# Variants of a helical minibinder against an IclR family regulator

The target is a bacterial transcriptional regulator of the IclR family, possibly a single domain of it. Its site combines a proline- and glycine-rich loop with neighbouring helices bearing aromatic and basic side chains.

Target sequence: MDKLLTEIRNCKVCEKYLELGPNPVIAASSKSKLIIIGQAPGRIVHNTGIPWNDKSGDNLRNWLGIDKATFYDTNKVALMPMGFCYPGTGKTGDLPPRPECAPLWHNKLLALMPEAKLILLVGHYAQNYYLGDKKDKTLTETVKRFKSYLPKYFPLPHPSPRNNIWLAKNEWFTHEVLPELKKEIRDIFE

Starting binder, 63 residues: GKMTLEEYIDMWDWFEKRFDKFMANWEYYKKKGGSDYQDFLDAFEKLDDGYYAFQNAWWDQLQ

Co-folded model of the target and the binder:
């Protein structure tokens, strides 16, 4: 694991496309029990190197029912986004994750986490990559049918405040899905 | 044919602009309530469904 993380943190594959240069953000250990796959570092995460150190991270930890101490303990939780580097700024906000990144690194990381019991697929990028043609045609149906992806995957909407509109339409997520998610997380950590 | 990275970024930008408009208008429609608010929520979900399909098509071609 440590050798692989060193290789990832020295990755320069996307250097010519990255406005602020490569700064891979990854947290994992061979003992990780839960894997969280999100989108990519934003500018704050790029500058601090601390994954999920933003409002989306606050919301996610609340959904999972875990504190920062547990969330950042690599022997419990691995944080491996679809793109490890801040992709830069487009016309309307942060660019999508670099498409090169997950195919280069994700399978190598997964192979070195034999104790992982559940993979959270947070948002469209992770769900499209990992579920492909096995997922439902919409986010709403994919999340509603979360039991069909267990025991390996748990699809989630992205916890960004932008998705609060989706949450307002889909109140069953808070009342039916989140309690089951919290139970799965508790069972993993005992 | 395959979508280029530039075409992908252009389409992504088109979706992001529309998500931003929904975010800017959310409080207005939430205060209006009733069928106007339900139509707003339904329209947002239709946009999100299209975004989900767009992302799926992009990642499928990368295999």
């Amino acid at each position: 694991m440590d050798k692989l993380l060193t290789e990832i943190r020295n990755c320069k594959v996307c250097e010519k496309y990255l406005e602020l240069g490569p700064n891979p953000v990854i947290a994992a250990s061979s003992k990780s029990k839960l894997i969280i796959i999100g989108q990519a570092p934003g500018r704050i995460v790029h500058n601090t190197g601390i994954p999920w150190n933003d409002k989306s991270g606050d919301n996610l930890r609340n959904w999972l029912g875990i504190d920062k101490a547990t969330f950042y303990d690599t022997n419990k939780v691995a944080l491996m986004p679809m793109g490890f580097c801040y992709p830069g700024t487009g016309k309307t906000g942060d660019l999508p994750p670099r498409p090169e990144c997950a195919p280069l690194w994700h399978n190598k990381l997964l192979a070195l986490m034999p104790e992982a019991k559940l993979i959270l697929l947070v948002g469209h990028y992770a769900q499209n990559y990992y579920l492909g043609d096995k997922k439902d045609k919409t986010l709403t149906e994919t999340v509603k049918r979360f039991k069909s992806y267990l025991p390996k995957y748990f699809p989630l909407p992205h916890p960004s405040p932008r998705n609060n509109i989706w949450l307002a339409k889909n109140e069953w997520f808070t009342h039916e899905v989140l309690p089951e998610l919290k139970k799965e997380i508790r069972d993993i950590f005992e | 044919g395959k979508m280029t990275l530039e075409e992908y970024i252009d389409m992504w930008d088109w979706f992001e602009k529309r998500f931003d408009k929904f975010m800017a208008n959310w409080e207005y429609y939430k205060k209006k309530g009733g069928s106007d608010y339900q139509d707003f929520l339904d329209a947002f979900e239709k946009l999100d469904d299209g975004y989900y399909a767009f992302q799926n098509a992009w990642w499928d071609q990368l295999q």

Binder helix 1 runs from the target loop at K91–P96 to target R162 and I165. Helix 2 stretches from target K169, past T138, to H124 and Y125. All structures and binding changes here come from a computational model that assesses predicted interfaces, and none is measured.

Each variant mutates the incumbent, the best binder so far, which is initially the starting design.

## 1. Y52E

Y52E ranks far worse than the incumbent. On helix 2, the tyrosine lies against target H124, K135 and K137–L139 and hydrogen-bonds to Q127 and T142. Glutamate probably cannot replace that broad contact, but the variant has no reliable pose to confirm this.

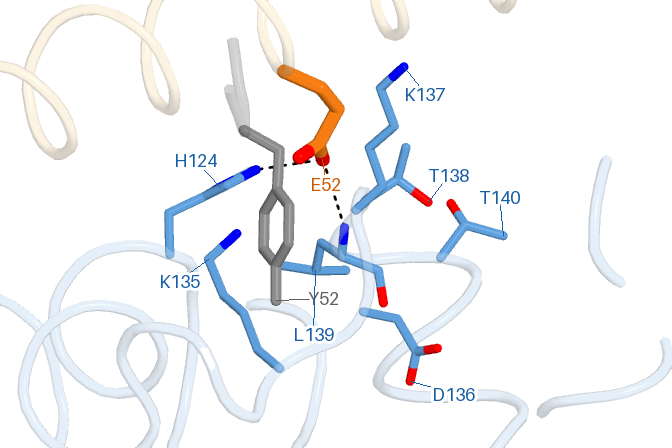
Y52E, with the old side chain in gray, the new one in orange and target residues, including H124, K135 and L139, in blue. The close-ups each come from a single predicted structure, whose polar contacts are dashed; the text goes by what most predictions agree on, which may be fewer bonds.

## 2. Y52L

With Y52L, the modelled interface deteriorates sharply. Leucine keeps some hydrophobic bulk but lacks the ring and hydroxyl that tyrosine presents between target H124 and L139. The binder cannot be placed confidently, which suggests that hydrophobicity alone is insufficient here.

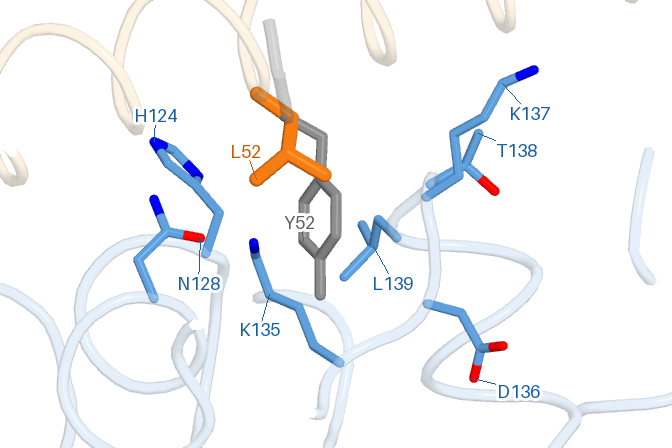
Y52L among target H124, N128, K135 and L139.

## 3. F44Q+W59T

F44Q+W59T comes out far behind in the prediction. Both mutations remove aromatic rings from helix 2, where F44 rests on target I165 and W166, and W59 meets target M82, P99, Y125, N128 and Y129. Smaller polar residues would plausibly leave these patches uncovered. The new pose is uncertain, and the two effects cannot be separated.

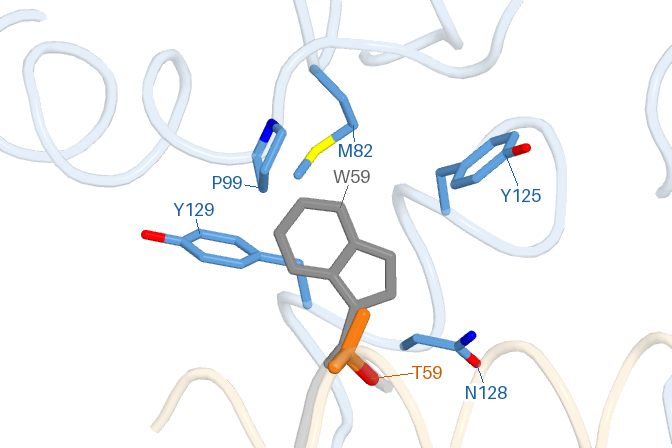
W59T beside target M82, P99, Y125, N128 and Y129.

## 4. I9G

I9G is expected to reduce affinity. The helix 1 isoleucine touches L95 and P96 in the target loop, whereas glycine holds no lasting contact. Lost hydrophobic contact is a likely cause, perhaps compounded by glycine's poor helix propensity.

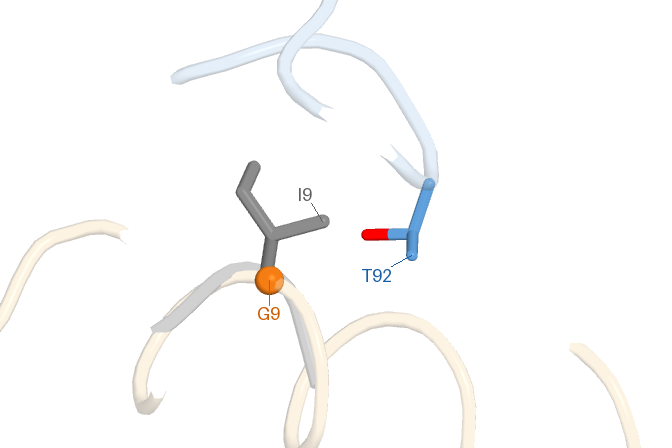
I9G near target T92, with the old binder superimposed on the new pose.

## 5. L41G+D49E

The pair L41G+D49E ranks much worse. In the incumbent, these helix 2 residues contact target K169 and T138, respectively. Glycine removes a side chain and may loosen the helix, while glutamate pushes the same charge farther out. With no dependable pose, either could be responsible.

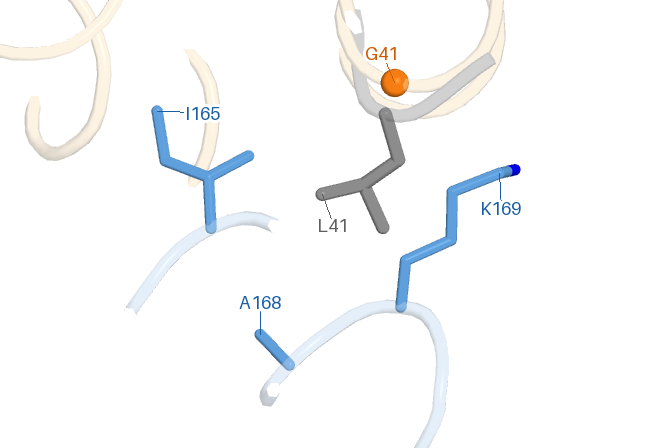
L41G facing target I165, A168 and K169.

## 6. Y52I

A large reduction in affinity is expected from Y52I. Isoleucine cannot reproduce the tyrosine's hydrogen bonds to target Q127 and T142, and its branched shape may fit the surface poorly. The model settles on no convincing arrangement, so this remains an inference.

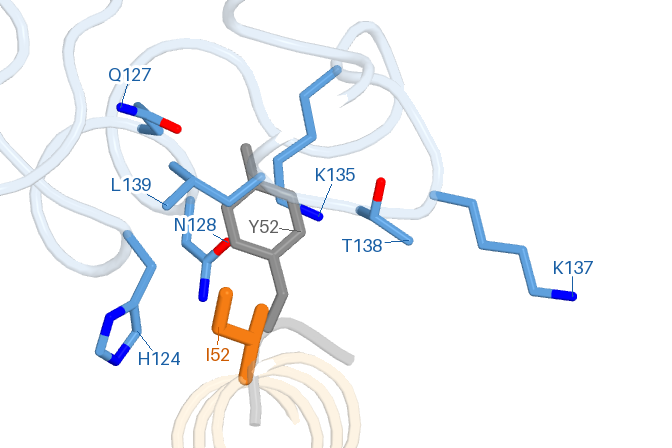
Y52I with target H124, Q127, K135 and L139.

## 7. E16V+D48E

E16V+D48E falls far behind in the prediction. E16 on helix 1 forms a salt bridge with target R162, while D48 on helix 2 only grazes target L139 and W166. Valine's inability to pair with arginine is a plausible cost, but the pose is unreliable and neither mutation is tested alone.

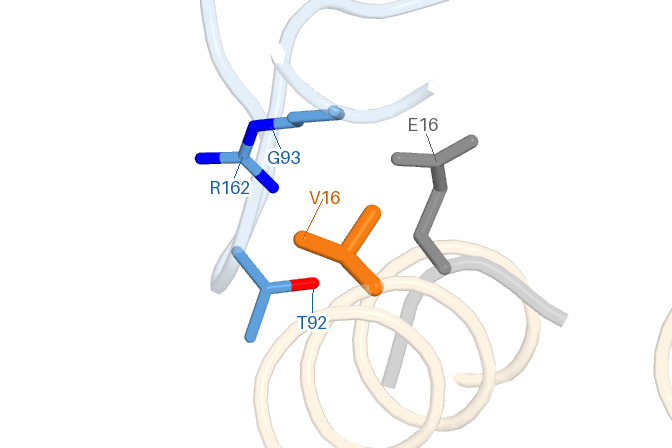
E16V next to target T92, G93 and R162.

## 8. Y8M+Y51L

The modelled interface deteriorates greatly with Y8M+Y51L. Y8 on helix 1 leans on target P96, and Y51 on helix 2 touches target H124 and hydrogen-bonds to Y125. Both replacements give up a flat ring and a hydroxyl, though no trustworthy pose shows which loss matters. The starting design remains the incumbent.

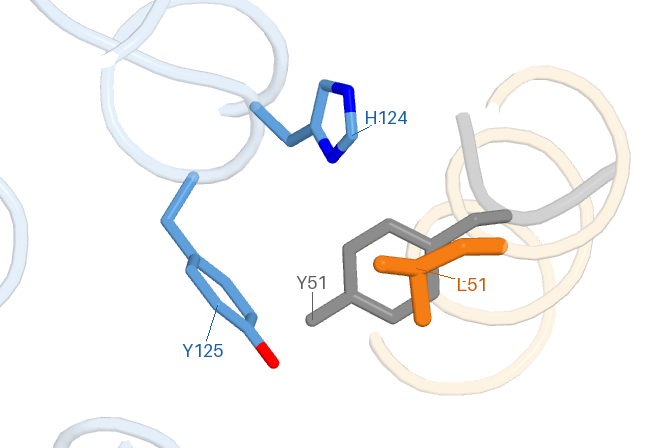
Y51L alongside target H124 and Y125.

## 9. W12Q

W12Q ranks far better and becomes the incumbent. The helix 1 tryptophan spreads across target G93–P96. Glutamine keeps the G93 contact and adds a hydrogen bond to the backbone of target D94, suggesting that this loop suits a slender polar partner better than a bulky ring.

Nearby, binder I9 trades target P96 for G90 and K91, and binder D10 gains a salt bridge to K91. Contacts from binder K17 to target T92 and from binder Y51 to target H124 disappear. The benefit may therefore involve a wider resettling against the loop.

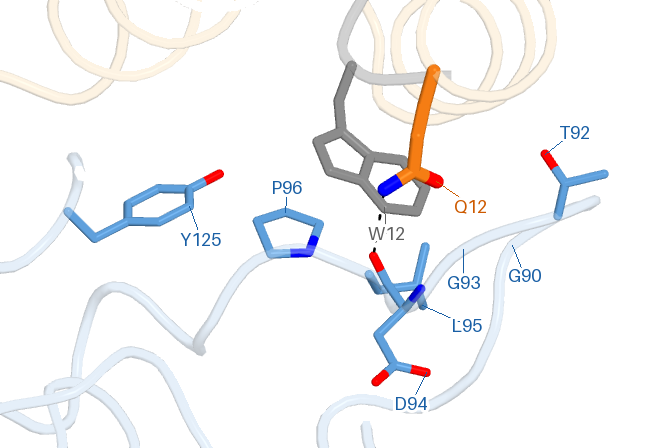
W12Q at target G93, D94, L95 and P96.

## 10. F40I+E45L

F40I+E45L is expected to reduce affinity substantially. On helix 2, position 40 loses its faint contact with target I165. Leucine 45 lies against target W166 and K169 but cannot make the glutamate's hydrogen bonds to T140 and N170. Binder L41 also leaves target A168, while binder K17 regains target T92. The lost polar contacts may matter, although F40I could share the cost.

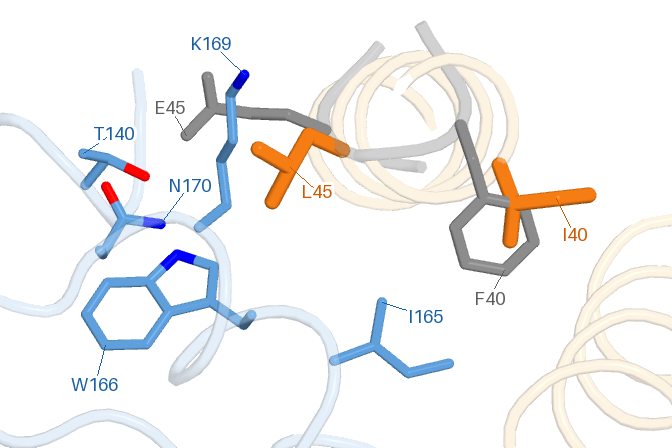
E45L and F40I with target T140, I165, W166, K169 and N170.

## 11. Q12N+F40M

In the prediction, Q12N+F40M comes out behind. Asparagine, one methylene shorter than glutamine, bonds to the target backbone at T92 instead of D94 and gives up the G93 contact. Methionine 40 brushes target I165 much as phenylalanine does. Reach at position 12 is a reasonable explanation, but the pair does not isolate it.

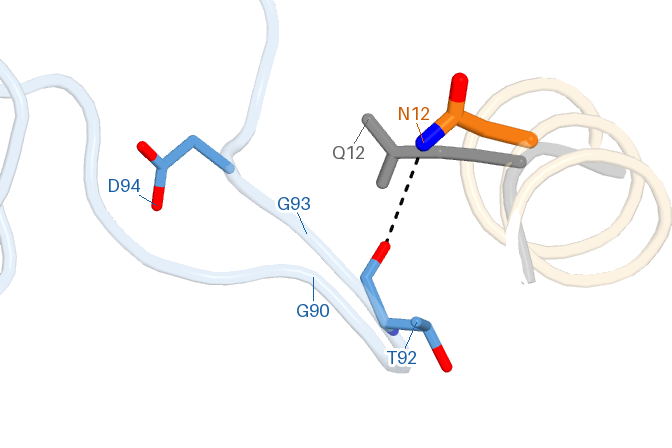
Q12N beside target G90, T92, G93 and D94.

## 12. Y52D+N56L

With Y52D+N56L, the modelled interface improves, and both mutations are carried forward. Aspartate 52 gives up the tyrosine's contacts with target K137–L139 but stays against H124 and now hydrogen-bonds to it. One turn along helix 2, leucine 56 exchanges a hydrogen bond to target N128 for packing across H124, Y125 and N128.

Binder Y8 also reaches target L95, and binder W59 bonds to the backbone of target P97. Binder E45 loses its hydrogen bonds to target T140 and N170, so these appear dispensable in this setting. Since glutamate, leucine and isoleucine at 52 all rank far worse, either the short aspartate fits unusually well or L56 and the earlier W12Q make the tyrosine's loss affordable.

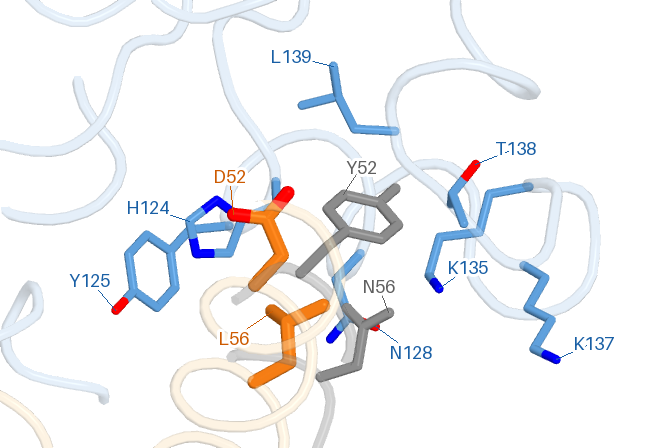
Y52D+N56L near target H124, Y125, N128 and L139.

## 13. L56Q+W58L

L56Q+W58L ranks far worse than the new incumbent. Glutamine 56 leaves target H124, Y125 and N128 to hydrogen-bond with K135. Also on helix 2, leucine 58 meets target P96 and Y125, where tryptophan only skims P96. Binder D52 and Q55 gain hydrogen bonds, but binder Q12 loses target G93 and D94, and binder D49 loses T138. The new contacts apparently fail to repay these losses, with each mutation's share unknown.

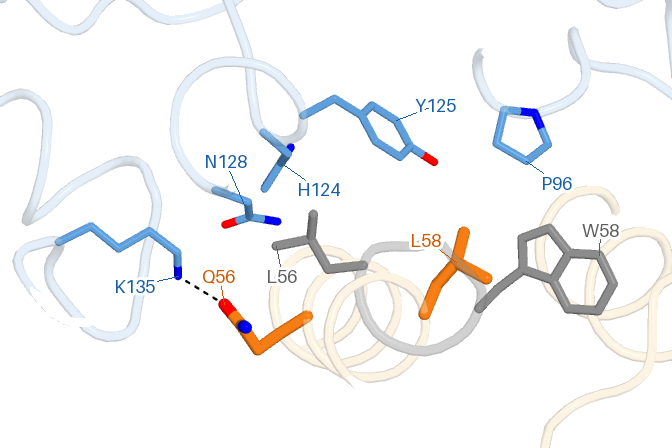
L56Q+W58L amid target P96, H124, Y125, N128 and K135.

## 14. Y8R

Y8R makes the modelled interface deteriorate severely. The tyrosine covers target L95 and P96, whereas arginine keeps P96 and hydrogen-bonds to Y125. As in the previous variant, binder D52 and Q55 gain hydrogen bonds while Q12 lets go of the target loop and D49 of target T138. The recurrence suggests that a well-seated loop is worth more than extra polar contacts elsewhere.

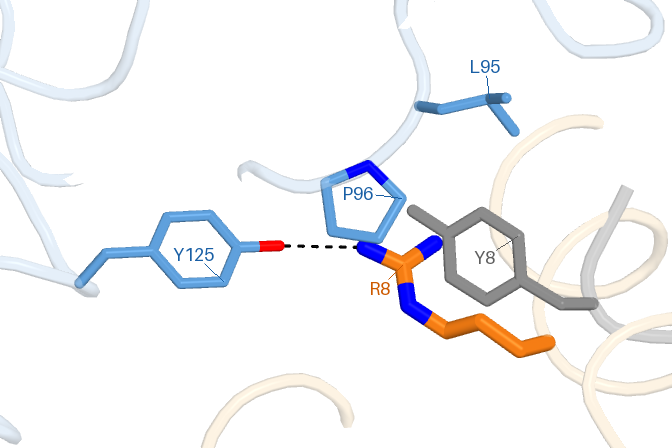
Y8R by target L95, P96 and Y125.

## 15. D60H

D60H ranks about level, so the incumbent stays. Near the end of helix 2, aspartate and histidine both hydrogen-bond to target N128, which may explain the tolerance. Binder Q55 loses a contact with target H124 at no evident net cost.

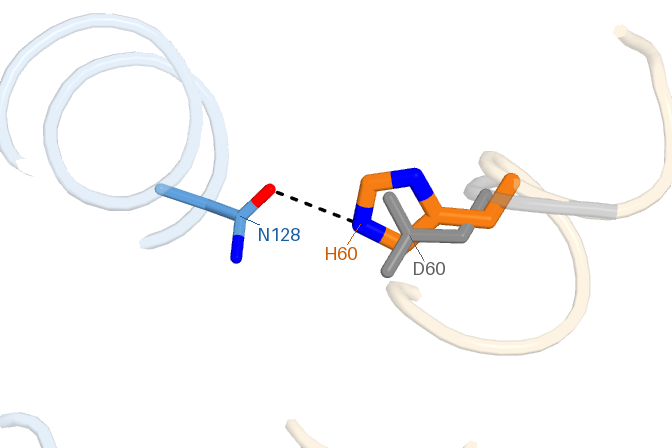
D60H opposite target N128.

## 16. M11I+D48L

M11I+D48L is expected to enhance affinity and becomes the incumbent. Position 11 on helix 1 has no persistent target contact before or after. Leucine 48 settles against target W166, which aspartate hardly reaches, and a nonpolar side chain is a natural partner for that indole ring.

Binder L41 regains target A168, F44 reaches target R162, and E45 recovers its bond to target T140. Binder W26 and D60 lose their links to target A168 and N128, respectively. The contacts point toward D48L, but an indirect contribution from M11I cannot be excluded.

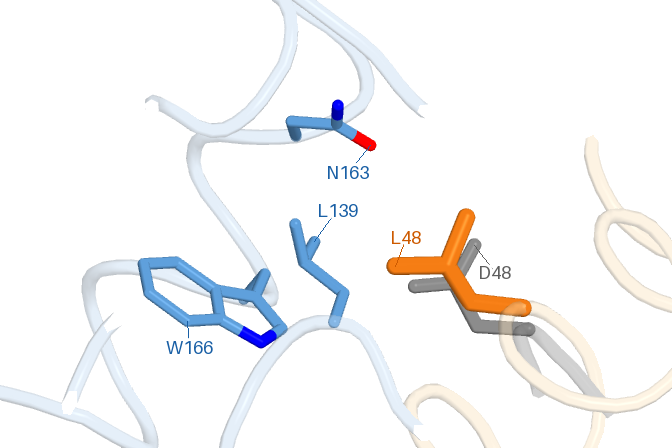
D48L with target L139, N163 and W166.

## 17. D13T+F40Y

Predicted affinity is essentially unchanged by D13T+F40Y, and neither mutation is kept. On helix 1, D13 touches target K91 and hydrogen-bonds to T92, while threonine only grazes them. Tyrosine 40 likewise has less contact with target I165 than phenylalanine does. The thinner contacts do not explain the tie, unless they contribute little to begin with.

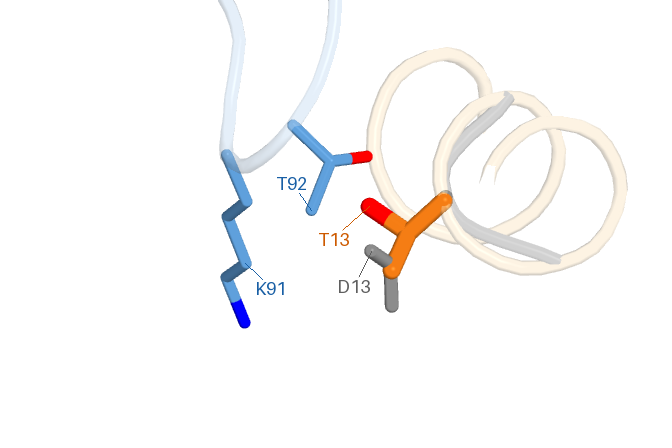
D13T next to target K91 and T92.

## 18. A24K

A24K comes out about even in the prediction and is not retained. Neither alanine nor lysine at this helix 1 position maintains contact with the target, consistent with a site outside the interface.

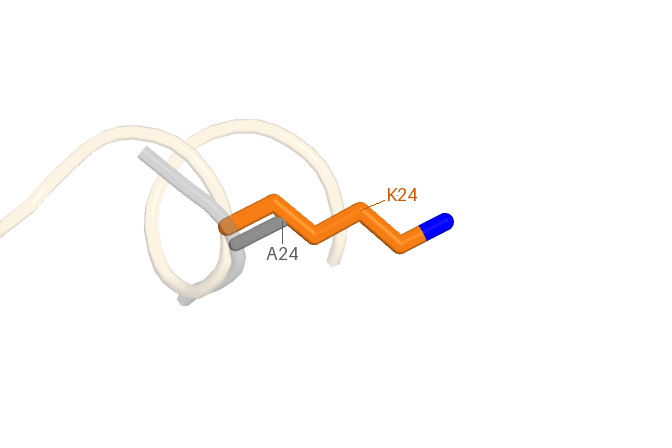
A24K, with no target residue near enough to be drawn.

## The final design and what the target favors

The best design overall carries M11I+W12Q+D48L+Y52D+N56L. It ranks far better than the start, and its interface is predicted with confidence.

Final sequence: GKMTLEEYIDIQDWFEKRFDKFMANWEYYKKKGGSDYQDFLDAFEKLLDGYDAFQLAWWDQLQ

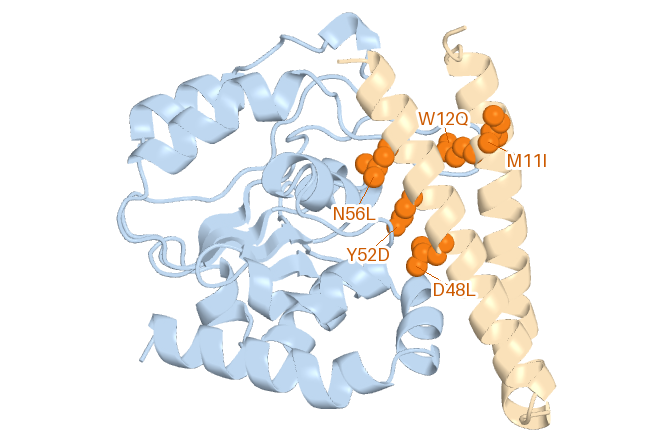
The whole final complex, with the target in pale blue, the binder in pale orange and side chains that differ from the start as orange spheres.

Along the target's G90–P96 loop, the predictions favor tyrosine at binder position 8, a hydrophobic side chain at 9, and glutamine at 12 to reach the backbone of target D94. Acidic binder residues D10, E16 and D42 complement target K91, R162 and K169, although their individual contributions are untested.

Around target I165 and W166, the favored surface is nonpolar, built from binder M23, W26, F40, F44 and L48, with L41 and the hydrogen-bonding E45 alongside. At target H124 and Y125, the predictions favor binder D52 together with L56, supported by polar Q55 and the large ring of W59.

The predictions argue against glycine at 9, arginine at 8, and a lone exchange of Y52 for glutamate, leucine or isoleucine. Paired mutations that remove binder E16, L41, F44, E45, Y51, L56 or W59 also rank far worse, though the cost cannot be assigned to single residues. Binder positions 13, 24 and 60, and an aromatic swap at 40, tolerate the changes tried without a predicted gain.